Mutating a nanobody against a flavobacterial lipocalin-like protein

The target was a lipocalin-like domain-containing protein from Flavobacteriia: MRNLILLLILISVTACSNNSKEMVNAMEGYWNIETVTLPDGSEREFPFSNHMDHFEIEGYNGVKNRVSPTYDGGFINYGSPVSFTWEVVDQDVVLTFKDGDSRYQQTLKKCNGSTLILLHDNGTEYIYKAHENAQE

The starting binder was a nanobody, numbered sequentially along its chain: ELQLVESGGGLVQAGGSLTVSCAASGDIDNIISMGWSRQAPGKERELVAEINFLDNTNYADTVKGRFTISRDNAKNTLYLQMNSLKPEDTAMYYCAAITDRGPFLEFHWGQGTQVTVSG

Backbone model:
Amino acid sequence: MRNLILLLILISVTACSNNSKEMVNAMEGYWNIETVTLPDGSEREFPFSNHMDHFEIEGYNGVKNRVSPTYDGGFINYGSPVSFTWEVVDQDVVLTFKDGDSRYQQTLKKCNGSTLILLHDNGTEYIYKAHENAQE
Amino acid sequence: ELQLVESGGGLVQAGGSLTVSCAASGDIDNIISMGWSRQAPGKERELVAEINFLDNTNYADTVKGRFTISRDNAKNTLYLQMNSLKPEDTAMYYCAAITDRGPFLEFHWGQGTQVTVSG
């Protein structure tokens, strides 16, 4: 009875850590910004399809690239890449971006195969939809 | 601060042509994409056309072949040439821009210009 309780607690802790890694790994890929929610709660729809964020994830490190799709189904980078790291702080998955001497944080609120939500440290929320790659 | 001012809207007969313009001023150096959206009464705002700083363009299916987006970097002006206009093209046309000034993108909208197609 005691050993089963200890095992359940250990499994629960391990499952929470794996869920954060799974959510961050799901950021890998190409994303279009669909909606931006401002700190005052107002929303702006962004129908622009020629701007995407591309996230590359490796362990606790990542890179954000700004890209535009090309007519042949590929992508062209058109901004400086931004490196980041991630960690869990109090139950939140917090990304720390470093762009030259500048640093900012975003909280990963949601990421599955179709929807990504990042809360910027200024209170702005970015809602993305996954871009389906026509090459596959 | 980036300012976007649309002009050139008006009344035009079906089958006619019209050019709307968007003059950009202020913090223009970091514009990475511009575009046109439109909103008819009782309808959701929809993308019409977009162009990024690499001149990659995209058009809504409803306007392909009839509308052309372009820009004049010397005048910092975005254009939408609208040909073969239809009554369903009647809407408020909004200029929009995305700027990249550091850690995050900023999004800007003009106040719009009305296009009315009669007939």

At the site, the binder's CDR1 and CDR2 met target loop residues F48 to N50 and Y78 and strand residues S68 and P69. CDR3 reached target F48, R66, Y104 and H120, among others. Every structure and every verdict on binding here was computed rather than measured. Each candidate was made from, and compared with, the best design so far, the incumbent.

The first candidate combined N52T, N56I and P103W. Both asparagines had hydrogen-bonded to target S68, and P103 had rested on target Y104. With these mutations in place, the binder was predicted to underperform the incumbent. No reliable pose emerged to show which was responsible.

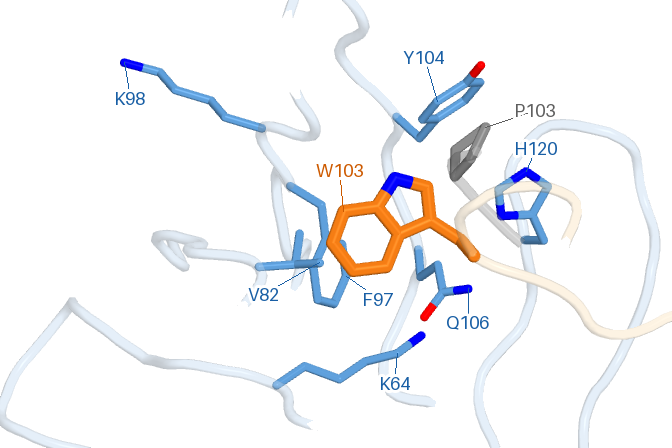
P103W near target V82, F97 and Y104, with the old side chain gray, the new one orange and target residues blue. Each close-up shows one of several predicted models, with close polar atoms joined by dashes; the discussion ignores those that don't recur across predictions.

F104E replaced a ring that lay against target H120. The predicted consequence was weakened binding. The complex could not be modelled with confidence, but a carboxylate may have been a poor substitute for aromatic packing.

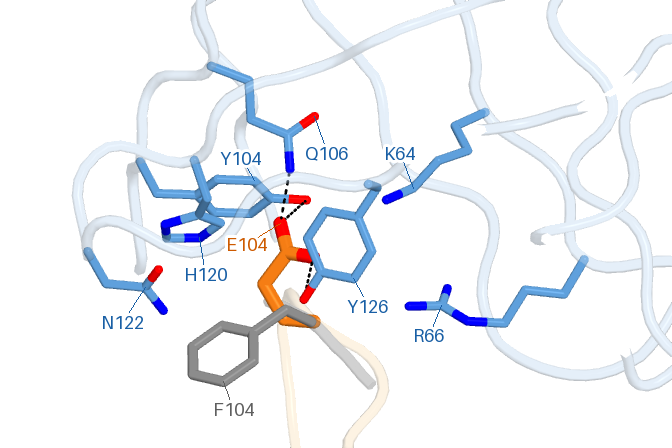
F104E near target H120 and Y126.

Next came I32V, S33D and N56V. I32 had touched target Y78, S33 had touched target F48, and N56 had hydrogen-bonded to target N50, S68 and P69. Computed engagement improved greatly, and this candidate became the incumbent. V32 stayed on Y78, while D33 only grazed F48 and N50. V56 kept the backbone bond to N50 and packed against target P69, T70 and Y71. That patch plausibly suited a small hydrophobic group, though no mutation could take sole credit.

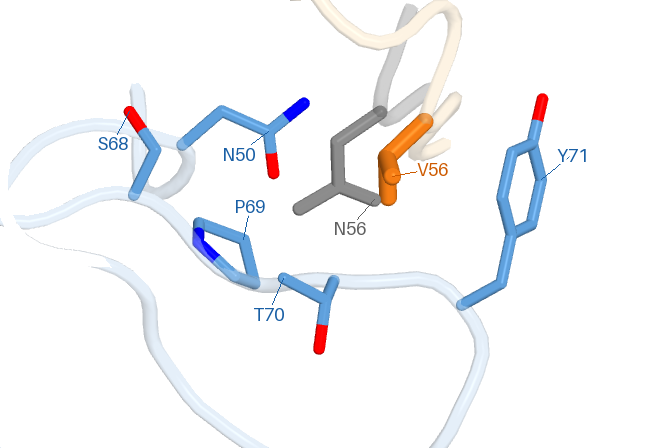
N56V near target N50, P69, T70 and Y71.

P103F replaced a proline lying against target D99, S102 and Y104. The prediction flagged a large affinity loss. No dependable pose explained it, although CDR3 may have needed proline's rigidity in this background.

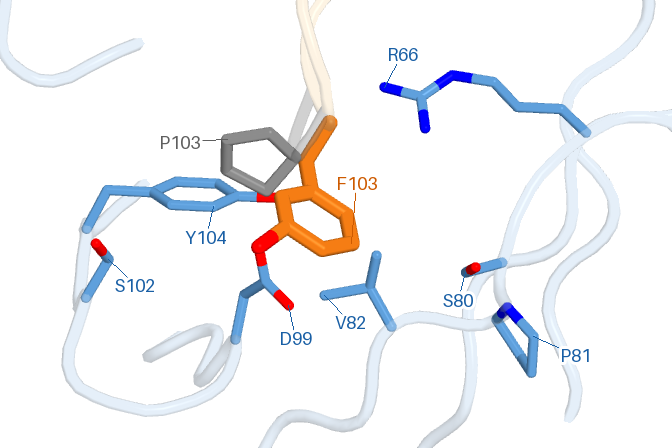
P103F near target D99, S102 and Y104.

D33A removed the carboxylate that grazed target F48 and N50. Through this mutation, predicted affinity fell steeply. The binder had no convincing placement, and such faint contacts did not explain so large a loss.

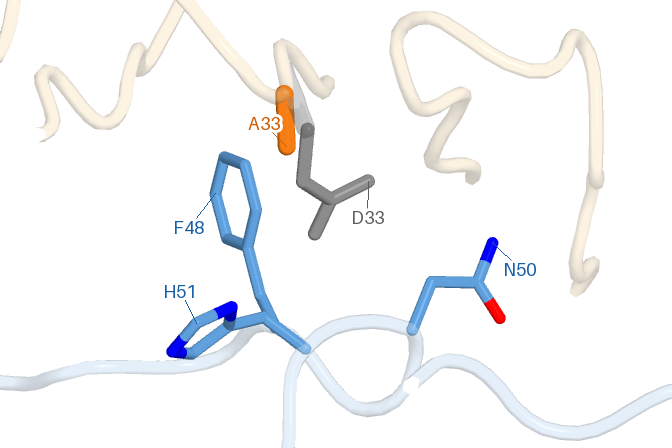
D33A near target F48, N50 and H51.

D33T changed the same aspartate, while N58T replaced a hydrogen-bond partner of target S49. Introducing the pair gave much looser predicted binding. No trustworthy pose was found, but the alanine result suggested that losing D33 could have sufficed.

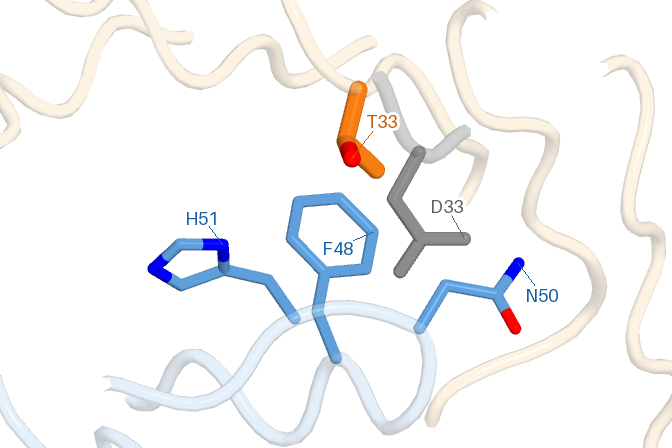
D33T near target F48, N50 and H51.

V56M and A96Y enlarged the valine on target P69, T70 and Y71 and the alanine on target F46 and F48. With both in place, the binder was predicted to fall far short of the incumbent. Crowding at either position was conceivable, but there was no reliable structure to check.

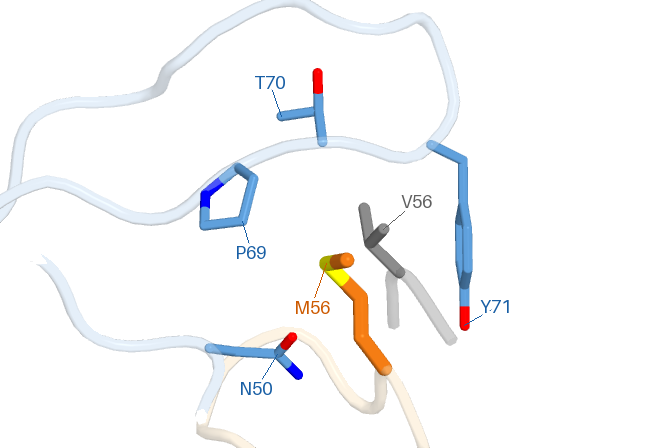
V56M near target P69, T70 and Y71.

V56L alone lengthened the same valine by one carbon. The computed consequence was greatly weakened binding. Leucine retained target P69 and Y71 but traded packing against T70 for N50, and contacts shifted as far away as CDR3. The patch seemed to prefer valine's compact shape.

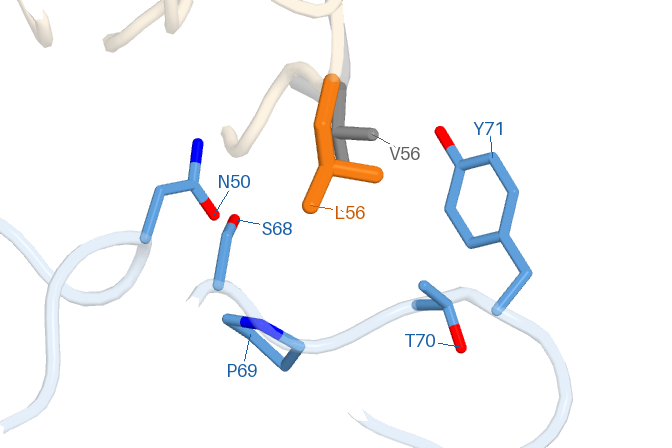
V56L near target N50, P69, T70 and Y71.

D100E and L105W altered the aspartate salt-bridged to target R66 and the leucine against target H51 and R66. Modelled engagement was reduced relative to the incumbent. E100 kept the bridge and W105 added target I33 and M52, but binder A96 lost target F46 and binder F107 lost target Y126. The added bulk may have displaced neighbours.

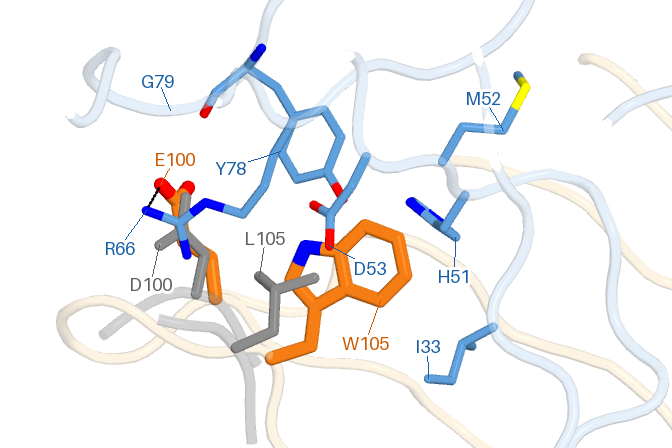
L105W and D100E near target I33, H51, R66 and Y78.

F107A removed a ring that touched target I33, V36, F46 and Y126. The prediction flagged an affinity gain, and the candidate became the incumbent. A107 kept only F46, but binder D33 now packed against target F48 and hydrogen-bonded to the target N50 backbone, while binder N52 bonded to target S68. Removing the ring perhaps let CDR1 and CDR2 seat better.

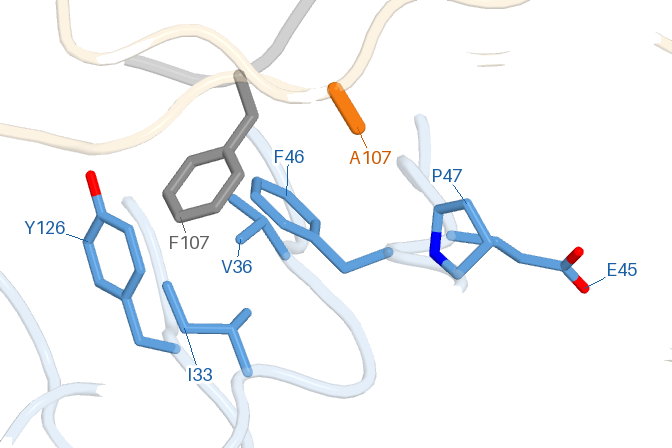
F107A near target I33, V36, F46 and Y126.

E50F replaced a glutamate hydrogen-bonded to target S49 and to the backbone of target S49 and N50. With this change, expected affinity fell sharply. F50 still lay against target F48 and N50 but made none of those bonds, and binder D33 lost its bond to N50. Packing apparently could not replace the polar network.

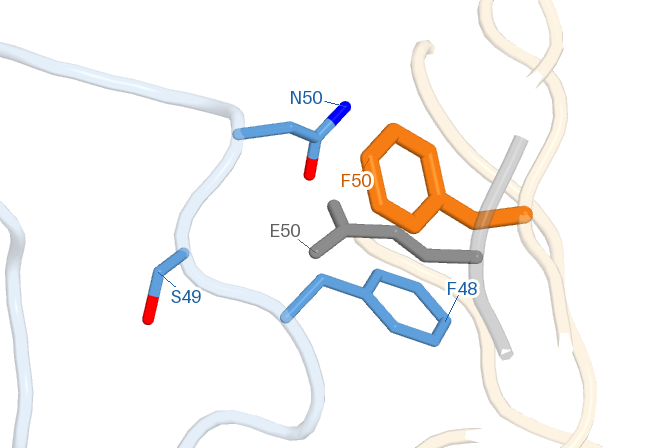
E50F near target F48, S49 and N50.

I98L, G102K and E106R came together. I98 had touched target F46, P47 and H51, the G102 backbone had bonded to target R66, and E106 had brushed target F46. Introducing them gave far looser modelled binding. The pose shifted, putting L98 on target P69 to Y71 and K102 on target F46 to F48, with R106 lacking a steady partner. Added positive charge near target R66 may have disfavored the old arrangement.

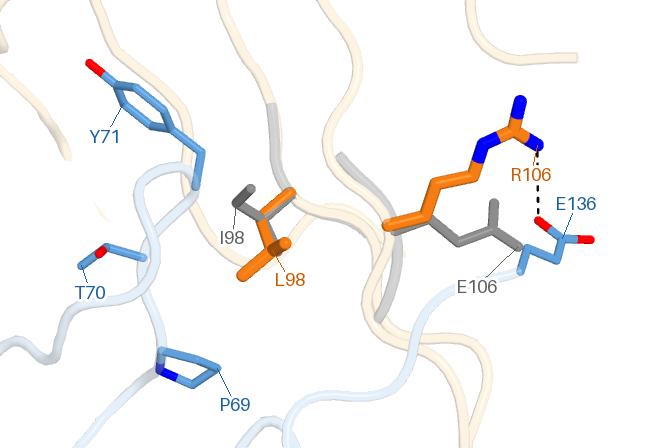
I98L and E106R with target P69, T70, Y71 and E136, the old binder laid onto the new pose.

A97E was then paired with P103F. A97 had made no lasting contact, while P103 had touched target Y104 and bonded through its backbone to target R66. With both in place, the binder was predicted to outperform the incumbent, and replaced it. F103 nestled among target V82, F97, Y104, Q106 and H120, with backbone bonds to target K64 and R66, whereas binder E97 merely brushed target F48. The ring's packing probably helped, but since P103F alone had fared badly, it presumably depended on F107A, A97E or both.

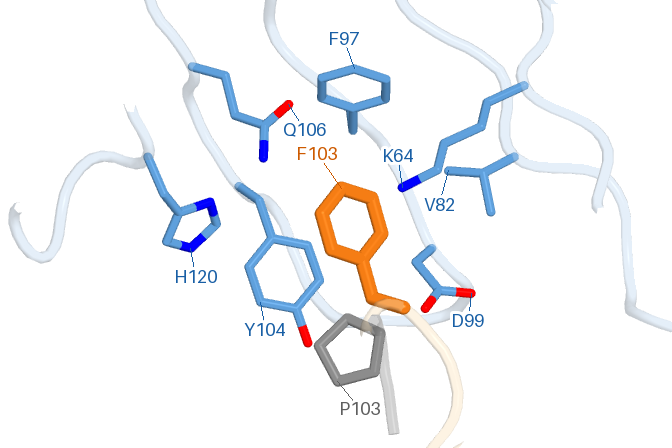
P103F near target V82, F97, Y104, Q106 and H120.

E50N, F53T and V56F changed the glutamate bonded to target S49 and N50, the ring on target S68 and Y78, and the valine on target T70 and Y71. The predicted consequence was much weaker binding. Binder N50 bonded to target N50 but not S49, T53 had no steady contact, and F56 kept only T70. Any of these losses could have contributed.

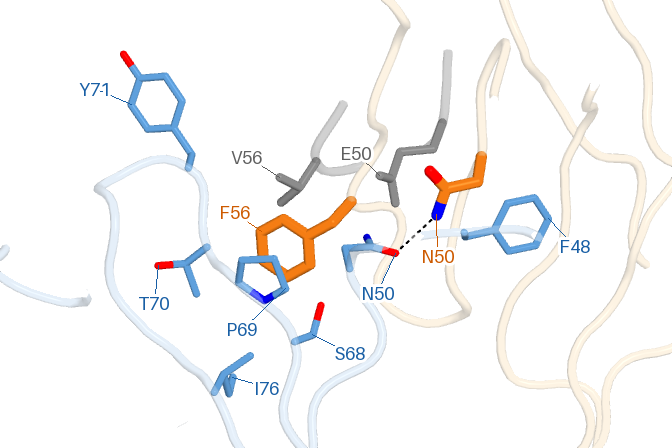
V56F and E50N near target F48, N50, T70 and Y71.

D33I, F53Y and V56I changed the same ring and valine, along with the aspartate now hydrogen-bonded to target N50 and H51. Computed engagement was greatly reduced. No credible pose remained, though isoleucine's inability to make the aspartate's bonds offered one explanation.

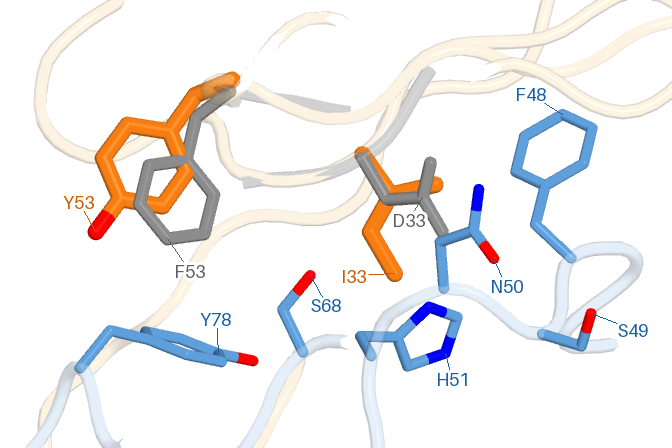
D33I and F53Y near target N50, H51, S68 and Y78, the variant laid onto the earlier design's pose.

D33S, F103P and A107L altered that aspartate, the ring beside target V82 and F97, and the alanine on target F46. The prediction flagged a large affinity loss. S33 bonded only to target N50, P103 packed only against target Y104 and H120, and L107 added target P47. The thinner contacts at 33 and 103 were likely causes, although neither was isolated.

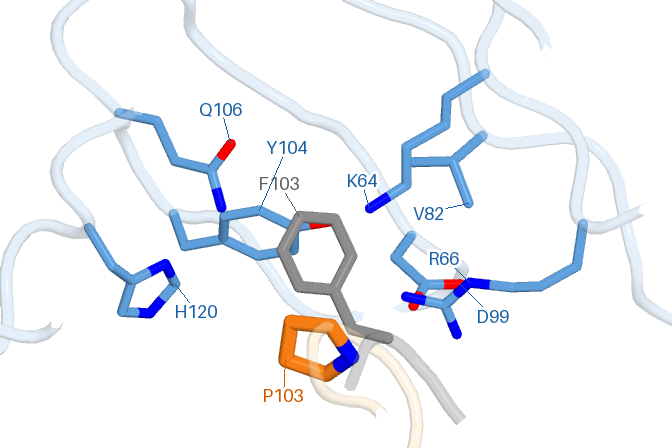
F103P near target V82, Y104 and H120.

The best design was therefore the thirteenth candidate, carrying I32V, S33D, N56V, A97E, P103F and F107A. It had a confidently modelled interface and was predicted to bind far better than the starting nanobody.

Its sequence was: ELQLVESGGGLVQAGGSLTVSCAASGDIDNIVDMGWSRQAPGKERELVAEINFLDVTNYADTVKGRFTISRDNAKNTLYLQMNSLKPEDTAMYYCAEITDRGFFLEAHWGQGTQVTVSG

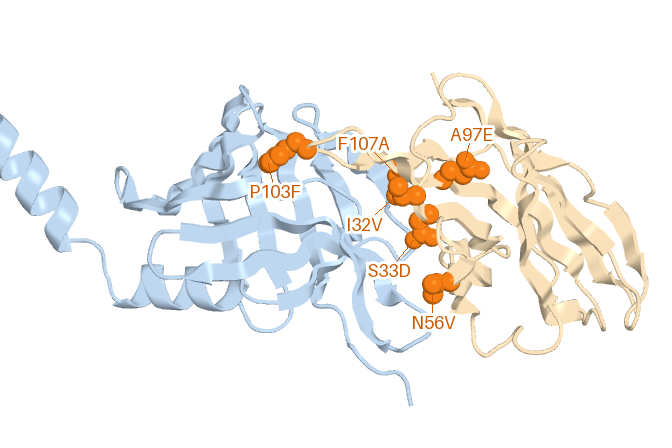
The final complex, with the target pale blue, the binder pale orange and side chains that differ from the start as orange spheres.

Against this target, the predictions favored a polar network combined with well-fitted hydrophobic contacts. The target loop from F48 to H51 was best served by hydrogen-bonding carboxylates, aspartate at binder position 33 and glutamate at 50. Target T70 and Y71 suited a compact valine at binder 56. In CDR3, the predictions favored phenylalanine at 104 against target H120, a small alanine at 107 and, in the company of binder A107 and E97, phenylalanine at 103 against target V82, F97 and Y104. Every incumbent also kept binder F53 on target Y78, and binder D100 and L105 beside target R66.

The predictions disfavored removing either carboxylate at 33 or 50, enlarging 56 or placing an acid at 104. On the weaker evidence of combined mutations, they also disfavored extra bulk at 96 or 105 and added positive charge in CDR3.